# Designing a minibinder against a MarR family regulator

The target is a MarR family transcriptional regulator from Microbacteriaceae; proteins of this family typically bind DNA and control gene expression. The binder is a minibinder of 74 residues, built largely from helices.

Target sequence: MSQNAVVDATRATTISQILVEVVSASNRLTRVAARRTPDAESPALLRTLSVLLTSGPMRLGALADESRVSQPTMTKLVRTLVEREWVRRIADTEDARAWQIAVTKKGERAIEDWRETIGAALLPVFSDLSADEADTLARAAAILHSRIAREIAPEASAASSSSELVDAR

Starting binder sequence: GDELKEELQEEIDEILDEFAGFLNEEQYLELRENLEALAEEFYEEFKDSDDEDLVEEFRKILESFTSIFFIFNR

Backbone model:
């Protein structure tokens, strides 16, 4: 048995164990955050904003479909979002008589403000970290974001030699 | 006691019913598992408390978790 094969199998097991712990810790951290932020915005409104920020402007019917809710429910949510000026209607690039729903700068700020609220609520748990510990967390987060970004856009990460089989993602 | 556990579960069921339409099966199970973990943690902290606002306080925590879940997990 080769030494590289033994090392590779041991390393794969160790990484697997670390990832399980990261998932577990992430879930528990989210629960701690929730306990510290009981005045959160409506989950339905925030999810709708998040879908639009991730996927870009879309018609109400497509937004309802992507959000997995009925059109009447989405109509009500969009009405509220328009009243808060978090979204606006814009002309559809393919049909100027149709409207798409787009997030405004105010809507983007609402999401950013909520994220900042979560960070502030968690800070007391972590305020006594050493500089080295804070660095370690920052590097861990960067690694996770990078690897998850590859998974979300597999064409970009697989494109080095065989890009021709797959297109626009 | 046991009455608190039942009240906490009722709040979880209400949240899941309210947001079930937003979720595929995997997301639903993931949300439910986390909300149940919240209830267990809350129960262990407050099972000997006589605070009359516990259920309302728990509901706010569930809504906050669900908001975070929607922002960071999808």
């Amino acid at each position: 048995m080769s030494q590289n094969a033994v090392v590779d199998a041991t390393r794969a097991t160790t990484i697997s164990q670390i990832l399980v712990e990261v998932v577990s810790a992430s879930n528990r951290l989210t629960r701690v955050a929730a306990r510290r932020t009981p005045d959160a915005e409506s989950p339905a409104l925030l999810r709708t904003l998040s879908v639009l920020l991730t996927s870009g402007p879309m018609r109400l019917g497509a937004l309802a479909d992507e959000s997995r809710v009925s059109q009447p429910t989405m109509t009500k949510l969009v009405r509220t979002l328009v009243e808060r000026e978090w979204v606006r209607r814009i002309a559809d690039t393919e049909d100027a008589r149709a409207w798409q729903i787009a997030v405004t700068k105010k809507g983007e700020r609402a999401i950013e403000d909520w994220r900042e609220t979560i960070g502030a609520a968690l800070l007391p748990v972590f305020s006594d970290l050493s500089a080295d510990e804070a660095d370690t967390l920052a590097r861990a987060a960067a690694i996770l974001h990078s690897r998850i970004a590859r998974e979300i856009a597999p064409e970009a990460s697989a494109a080095s030699s065989s890009s021709e089989l797959v297109d626009a993602r | 006691g046991d009455e608190l556990k039942e009240e906490l579960q009722e709040e979880i069921d209400e949240i899941l019913d309210e947001f079930a339409g937003f979720l595929n099966e995997e997301q639903y199970l993931e949300l439910r598992e986390n909300l149940e973990a919240l209830a267990e943690e809350f129960y262990e902290e407050f099972k000997d408390s006589d605070d009359e606002d516990l259920v309302e306080e728990f509901r706010k925590i569930l809504e906050s978790f669900t908001s975070i879940f929607f922002i960071f997990n999808r």

Every structure here is a computed model, and every verdict on binding comes from computation too, not from an experiment.

## The site on the target

The site mixes greasy patches with positive charge. Target residues Ala34, Pro43, Ala44, Leu46, Val69, Leu77, Ile111, Trp114 and Ile118 offer nonpolar surface, while Arg31, Arg35, Arg47, Arg68 and Arg115 bring positive charge.

In the starting model, binder helix 1 places Phe19 and Phe22 near target Pro43 and Ala44. Helix 2 faces the target's arginines with Glu41 and Glu45, which form salt bridges with Arg31 and Arg35. Helix 3 supplies a long nonpolar stretch, including Phe65, Ile68, Phe70 and Ile71.

## Helix 2 at Asn27, helix 3 at Pro43

Does a longer amide side chain help at binder position 34? The mutation is N34Q, on helix 2. In the parent sequence, Asn34 rests against target Asn27 and hydrogen-bonds to target Arg31.

Result: the design is predicted to bind more tightly, and Gln34 joins the parent sequence. It keeps both contacts, so the contacts alone don't explain the gain. The extra length of glutamine may let it hold them more easily.

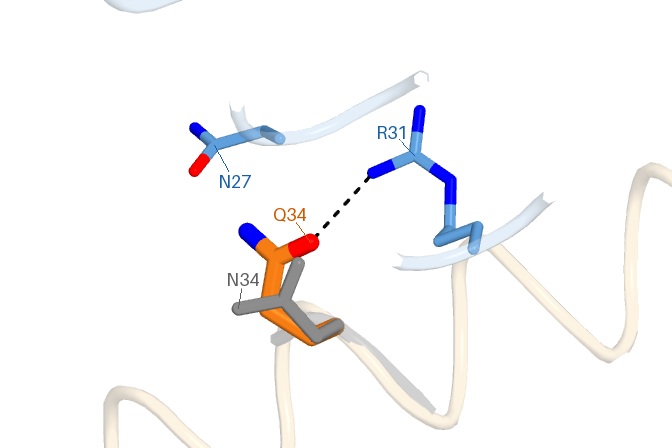
Close-up of N34Q with target residues Asn27 and Arg31; the old side chain is gray, the new one orange and the target's residues blue. In every panel, a dashed line is a polar contact in that particular model; only those that persist from model to model count as bonds in the text.

What happens when a small polar residue facing a proline becomes a greasy one? T66L changes helix 3, where the parent's Thr66 touches target Pro43.

Result: predicted affinity rises, and Leu66 is carried forward. It still sits against Pro43, and the likely reason is that leucine offers this nonpolar neighbor more nonpolar surface than threonine. Elsewhere, binder Gln34 gains a hydrogen bond to target Asn27, and the backbone of binder Ser67 gains one to target Trp114.

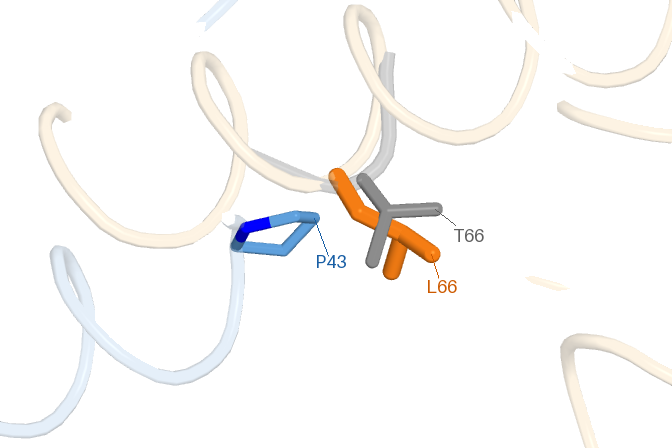
Close-up of T66L beside target Pro43.

## The Arg47 pocket and the arginine edge

Could a negative charge near target Arg47 replace an aromatic ring? F22E tests this on helix 1. The parent's Phe22 lies among target Ala44, Arg47, Ser67, Val69 and Leu77, and its backbone hydrogen-bonds to target Arg68.

Result: the mutation is computed to be unfavorable, and Phe22 stays. Glu22 does form a salt bridge with Arg47, but its contacts with Ala44, Val69 and Leu77 are gone. The new charge pair probably doesn't repay that lost nonpolar contact.

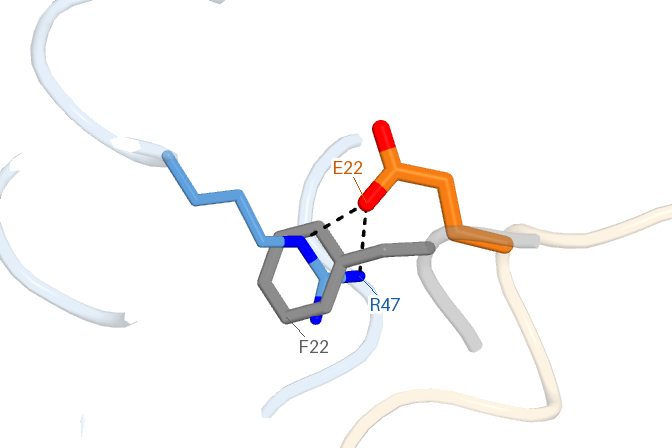
Close-up of F22E with target Arg47, the old binder laid onto the new pose.

Can helix 2 give up polarity at one position and charge at another? Q34L/E41Q changes both together. In the parent sequence, Gln34 contacts target Asn27 and hydrogen-bonds to it and to Arg31, while Glu41 forms a salt bridge with Arg31.

Result: the pair is predicted to destabilize the complex severely, and neither mutation is kept. The binder settles in a different pose, with Leu34 against target Arg97 and Gln41 near Ala98 and Trp99, where its side chain hydrogen-bonds to the backbone of Trp99. Losing the charge that faces Arg31 may contribute, but this design can't divide the blame between the two mutations.

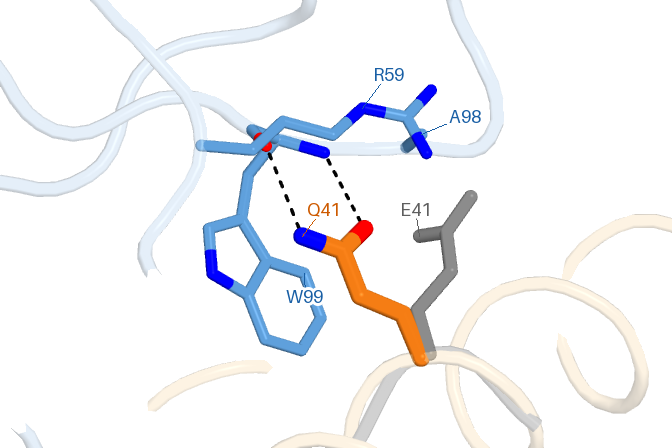
Close-up of E41Q with target residues Arg59, Ala98 and Trp99, the old binder laid onto the new pose.

Does position 70 need a ring, or just something greasy? F70L is on helix 3, where the parent's Phe70 lies against target Pro43 and Arg47.

Result: predicted binding is reduced, so Phe70 remains. Leu70 reaches the same two residues, so the list of contacts doesn't account for the drop. A plausible reason is that the smaller side chain, with no aromatic ring, covers them less well.

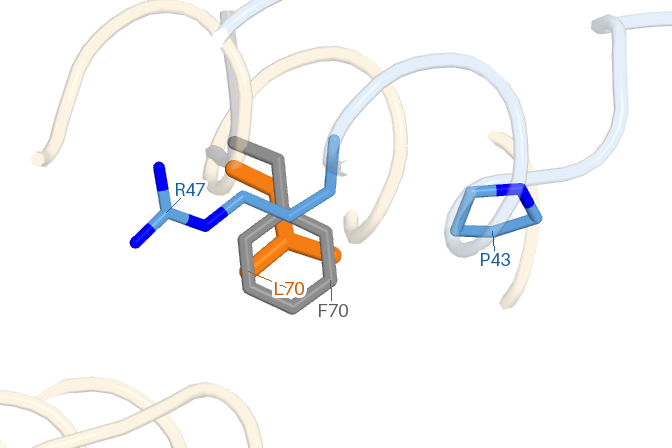
Close-up of F70L with target residues Pro43 and Arg47.

Could an aromatic residue stand in for the acid facing target Arg31? E41Y swaps the parent's Glu41, which touches Arg31 and forms a salt bridge with it, for tyrosine.

Result: predicted affinity falls sharply, and the parent sequence keeps Glu41. The model doesn't settle on a trustworthy placement for this binder, so no new contacts can be read from it. The simplest inference is that a negative charge matters beside this arginine, and tyrosine normally carries none.

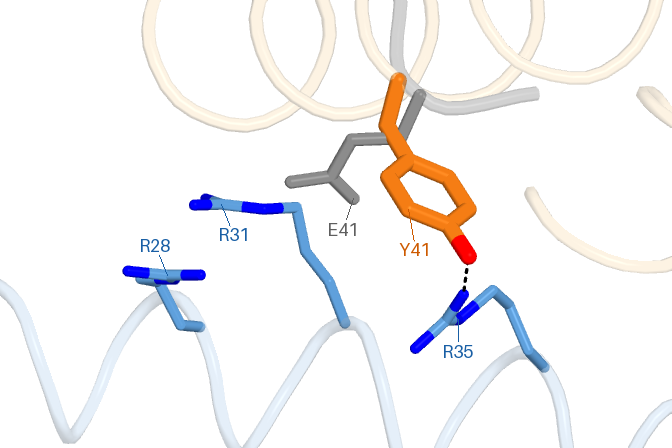
Close-up of E41Y with target residues Arg28, Arg31 and Arg35.

## Around Pro43 and along helix 2

Does a hydroxyl group on the ring matter at position 19? F19Y is on helix 1, where the parent's Phe19 sits against target Pro43 and Ala44.

Result: predicted binding is essentially unchanged, and Phe19 is retained. Tyr19 touches the same two residues, probably because it keeps the aromatic ring that covers them.

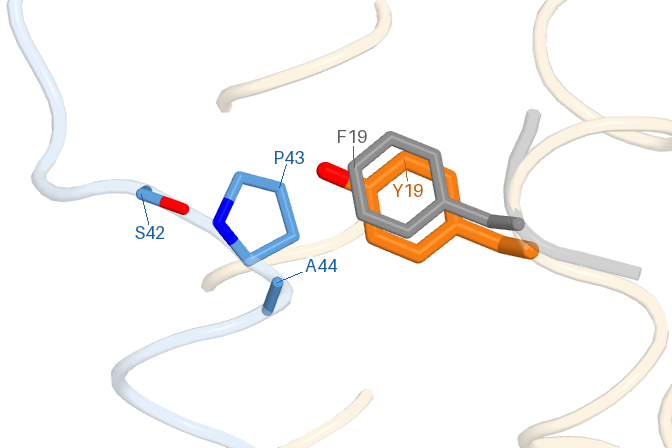
Close-up of F19Y with target residues Ser42, Pro43 and Ala44.

Is a charge needed at position 63, or will a neutral amide serve? E63N is on helix 3, and the parent's Glu63 touches target Pro43.

Result: the mutation is computed to be about neutral, and Glu63 stays. Asn63 keeps the proline contact, and its side chain adds a hydrogen bond to the backbone of target Ala40. That apparent gain brings no predicted benefit, and the contacts don't show why.

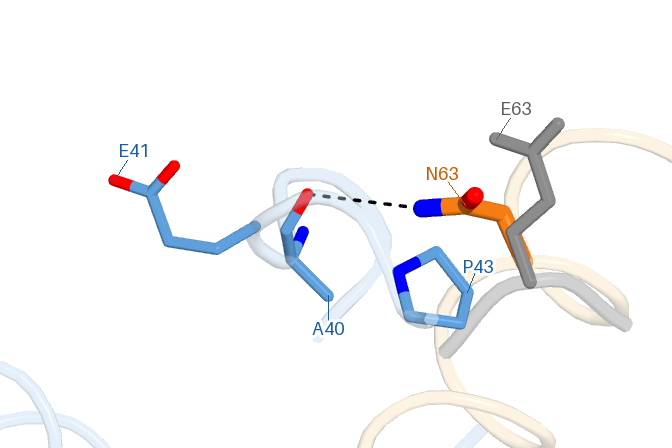
Close-up of E63N with target residues Ala40, Glu41 and Pro43.

Would a shorter polar residue do the work of Gln34? Q34T replaces the side chain that, in the parent sequence, touches target Asn27 and hydrogen-bonds to both Asn27 and Arg31.

Result: the design is predicted to bind more weakly, and Gln34 holds its place. Thr34 still touches Arg31, but both hydrogen bonds and the contact with Asn27 disappear. Threonine is likely too short to replace them.

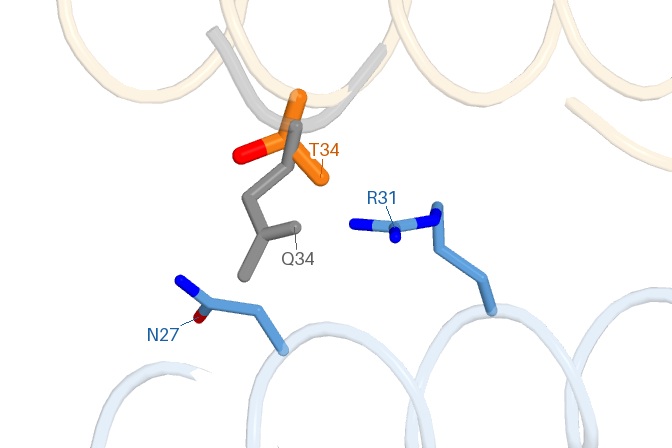
Close-up of Q34T with target residues Asn27 and Arg31.

Does a small hydroxyl help beside target Arg31? A37S is on helix 2, where the parent's Ala37 touches that arginine.

Result: there is no real change in predicted affinity, and Ala37 remains. Ser37 makes the same contact and no listed hydrogen bond. The two side chains are close in size, which may be why little shifts.

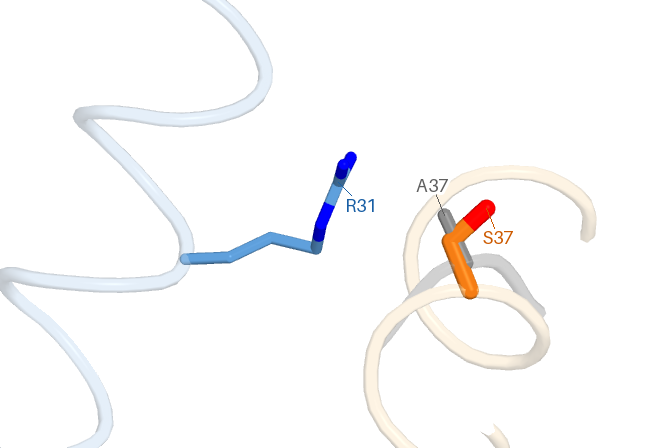
Close-up of A37S beside target Arg31.

## The Trp114 surface and the Arg68 side

Can the end of helix 3 tolerate a polar side chain? I71Q replaces the parent's Ile71, which lies against target Leu46, Ile111, Trp114 and Arg115.

Result: the mutation is predicted to destabilize the complex, and Ile71 is kept. Gln71 still meets Trp114 and Arg115 but loses Leu46 and Ile111. A polar side chain is probably a poor match for this largely nonpolar surface. The backbone hydrogen bond from binder Phe22 to target Arg68 also goes missing.

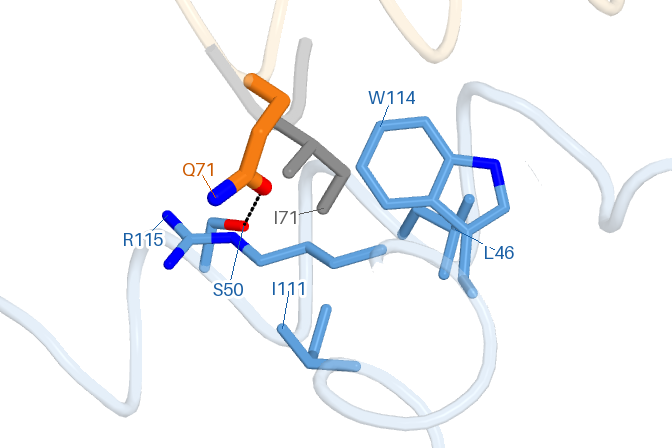
Close-up of I71Q with target residues Leu46, Ser50, Ile111, Trp114 and Arg115.

Does the shape of a greasy side chain matter in the loop after helix 1? L23M changes the parent's Leu23, which only grazes target Arg68.

Result: predicted binding holds steady, and Leu23 stays. Met23 has the same slight contact, which probably leaves it little influence. The backbone of neighboring Phe22 gains a hydrogen bond to target Arg47, without a predicted benefit.

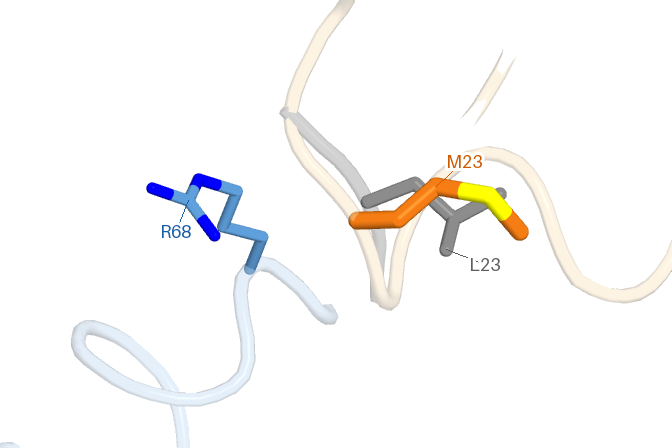
Close-up of L23M beside target Arg68.

## Arg31 and Thr30, between helices 2 and 3

What if an acid is added near target Arg31 while a nearby ring gains a hydroxyl? A37E/F65Y makes both changes. The parent's Ala37 touches Arg31, and its Phe65 lies against target Thr30, Arg31 and Ala34.

Result: the pair is predicted to stabilize the complex, and both mutations enter the parent sequence. Glu37 and Tyr65 touch the same target residues as before, while Gln34 loses its hydrogen bond to Asn27. A negative charge near Arg31 is a plausible source of the gain, but the two mutations were not tested apart, so the credit stays shared.

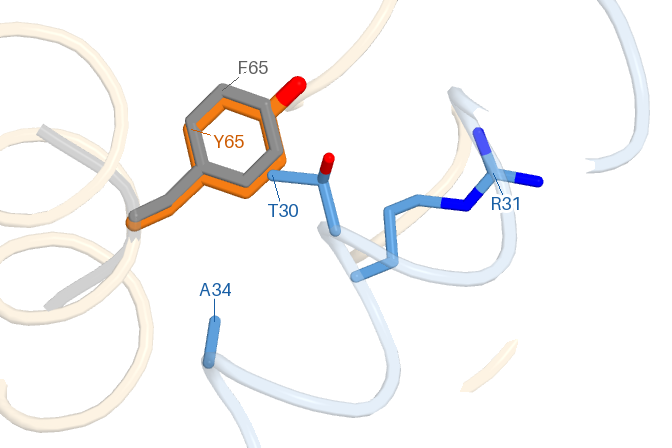
Close-up of F65Y with target residues Thr30, Arg31 and Ala34.

## Back to the Trp114 surface and the nearby loop

Can a smaller loop residue and a slimmer greasy one be combined? N24S/I71V pairs them. The parent's Asn24 just brushes target Arg68, while Ile71 contacts Leu46, Trp114 and Arg115.

Result: the combination is computed to be neither favorable nor unfavorable, and it is not adopted. Ser24 still only brushes Arg68, and Val71 keeps its neighbors and adds Ile111. Binder Arg74 also comes close to target Arg47, a pairing of like charges that might offset any gain.

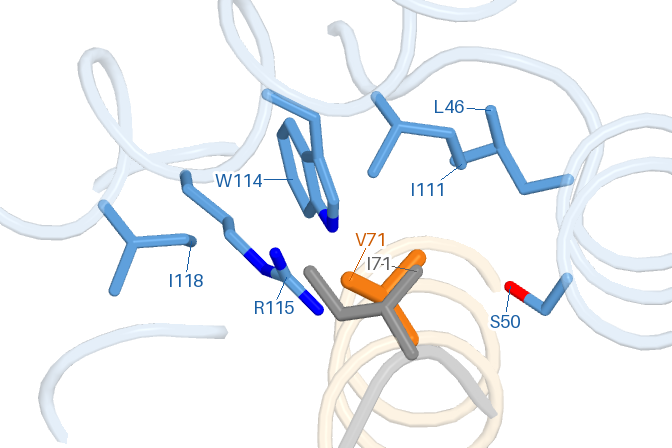
Close-up of I71V from the paired design, with target residues Leu46, Ser50, Ile111, Trp114, Arg115 and Ile118.

Does valine at position 71 behave differently on its own? I71V again replaces the isoleucine that touches target Leu46, Trp114 and Arg115.

Result: predicted affinity stays about level, and Ile71 is retained. Val71 again adds Ile111, and its backbone hydrogen-bonds to Arg115. Valine is smaller but still nonpolar, which probably explains why it is tolerated.

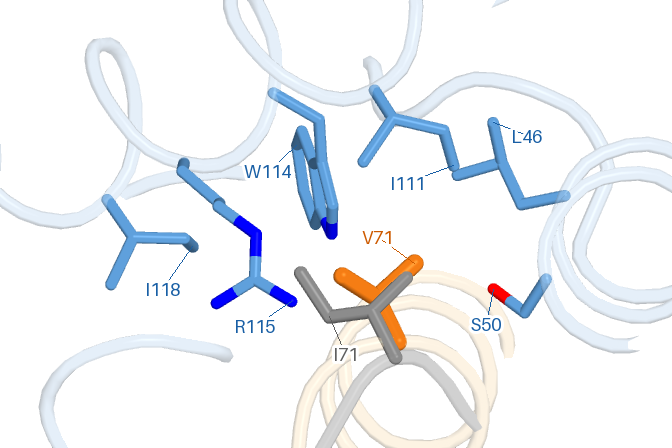
Close-up of I71V alone, with target residues Leu46, Ser50, Ile111, Trp114, Arg115 and Ile118.

And the loop residue alone? N24S trims the parent's Asn24, whose only contact is a marginal one with target Arg68.

Result: the complex is predicted to be no more and no less stable, and Asn24 stays. Ser24 has the same marginal contact, so the position probably sits too far out to matter much.

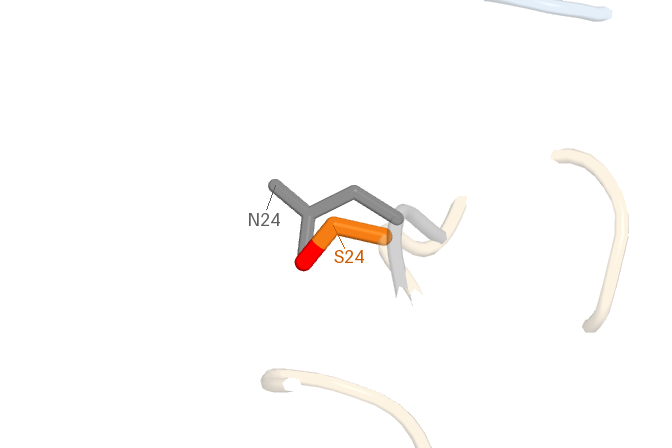
Close-up of N24S, with no target residue close enough to be drawn.

## Helix 1 at Pro43, once more

Does the ring hydroxyl at position 19 count for more now that Glu37 and Tyr65 are in place? F19Y is tried on the updated parent sequence, where Phe19 still lies against target Pro43 and Ala44.

Result: predicted binding is again roughly the same, and Phe19 remains. Tyr19 keeps both contacts, though binder Phe72 loses its touch on target Ile118. As before, keeping the aromatic ring seems to be enough.

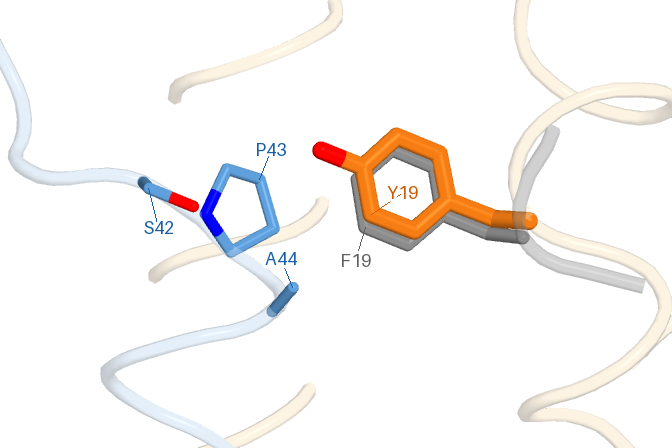
Close-up of F19Y in the updated parent sequence, with target residues Ser42, Pro43 and Ala44.

## The best design and what this target wants

The best design is the parent sequence as it now stands, carrying N34Q, T66L, A37E and F65Y. It is predicted to bind far more tightly than the starting design.

Final binder sequence: GDELKEELQEEIDEILDEFAGFLNEEQYLELREQLEELAEEFYEEFKDSDDEDLVEEFRKILESYLSIFFIFNR

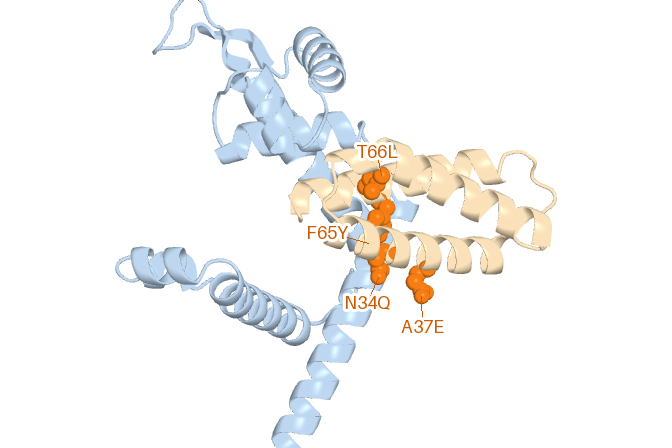
The whole final complex, with the target pale blue, the binder pale orange and the side chains that differ from the start as orange spheres.

The predictions favor a binder that matches each part of the site in kind. Beside target Arg31, they favor an acid at binder position 41. Tyrosine there is strongly disfavored, and glutamine failed only in company with Leu34, so its own effect is unknown. At position 34, a side chain long and polar enough to reach both Asn27 and Arg31 does best: glutamine beats asparagine and threonine. Glu37 and Tyr65 help as a pair, with their separate shares unresolved.

Around Pro43 and Arg47, the predictions favor nonpolar bulk: leucine over threonine at position 66, and phenylalanine over leucine at position 70. Position 22 wants its phenylalanine, since even a salt bridge to Arg47 doesn't rescue glutamate there. Position 19 accepts phenylalanine or tyrosine. Against Leu46 and Trp114, position 71 takes isoleucine or valine but not glutamine.

Positions 23 and 24, at the margin, have little predicted effect in the changes tried, and position 63 tolerates asparagine. The main things to avoid are polar or charged replacements in the greasy contacts and the loss of the acid facing Arg31. An added hydrogen bond is no guarantee of a better prediction.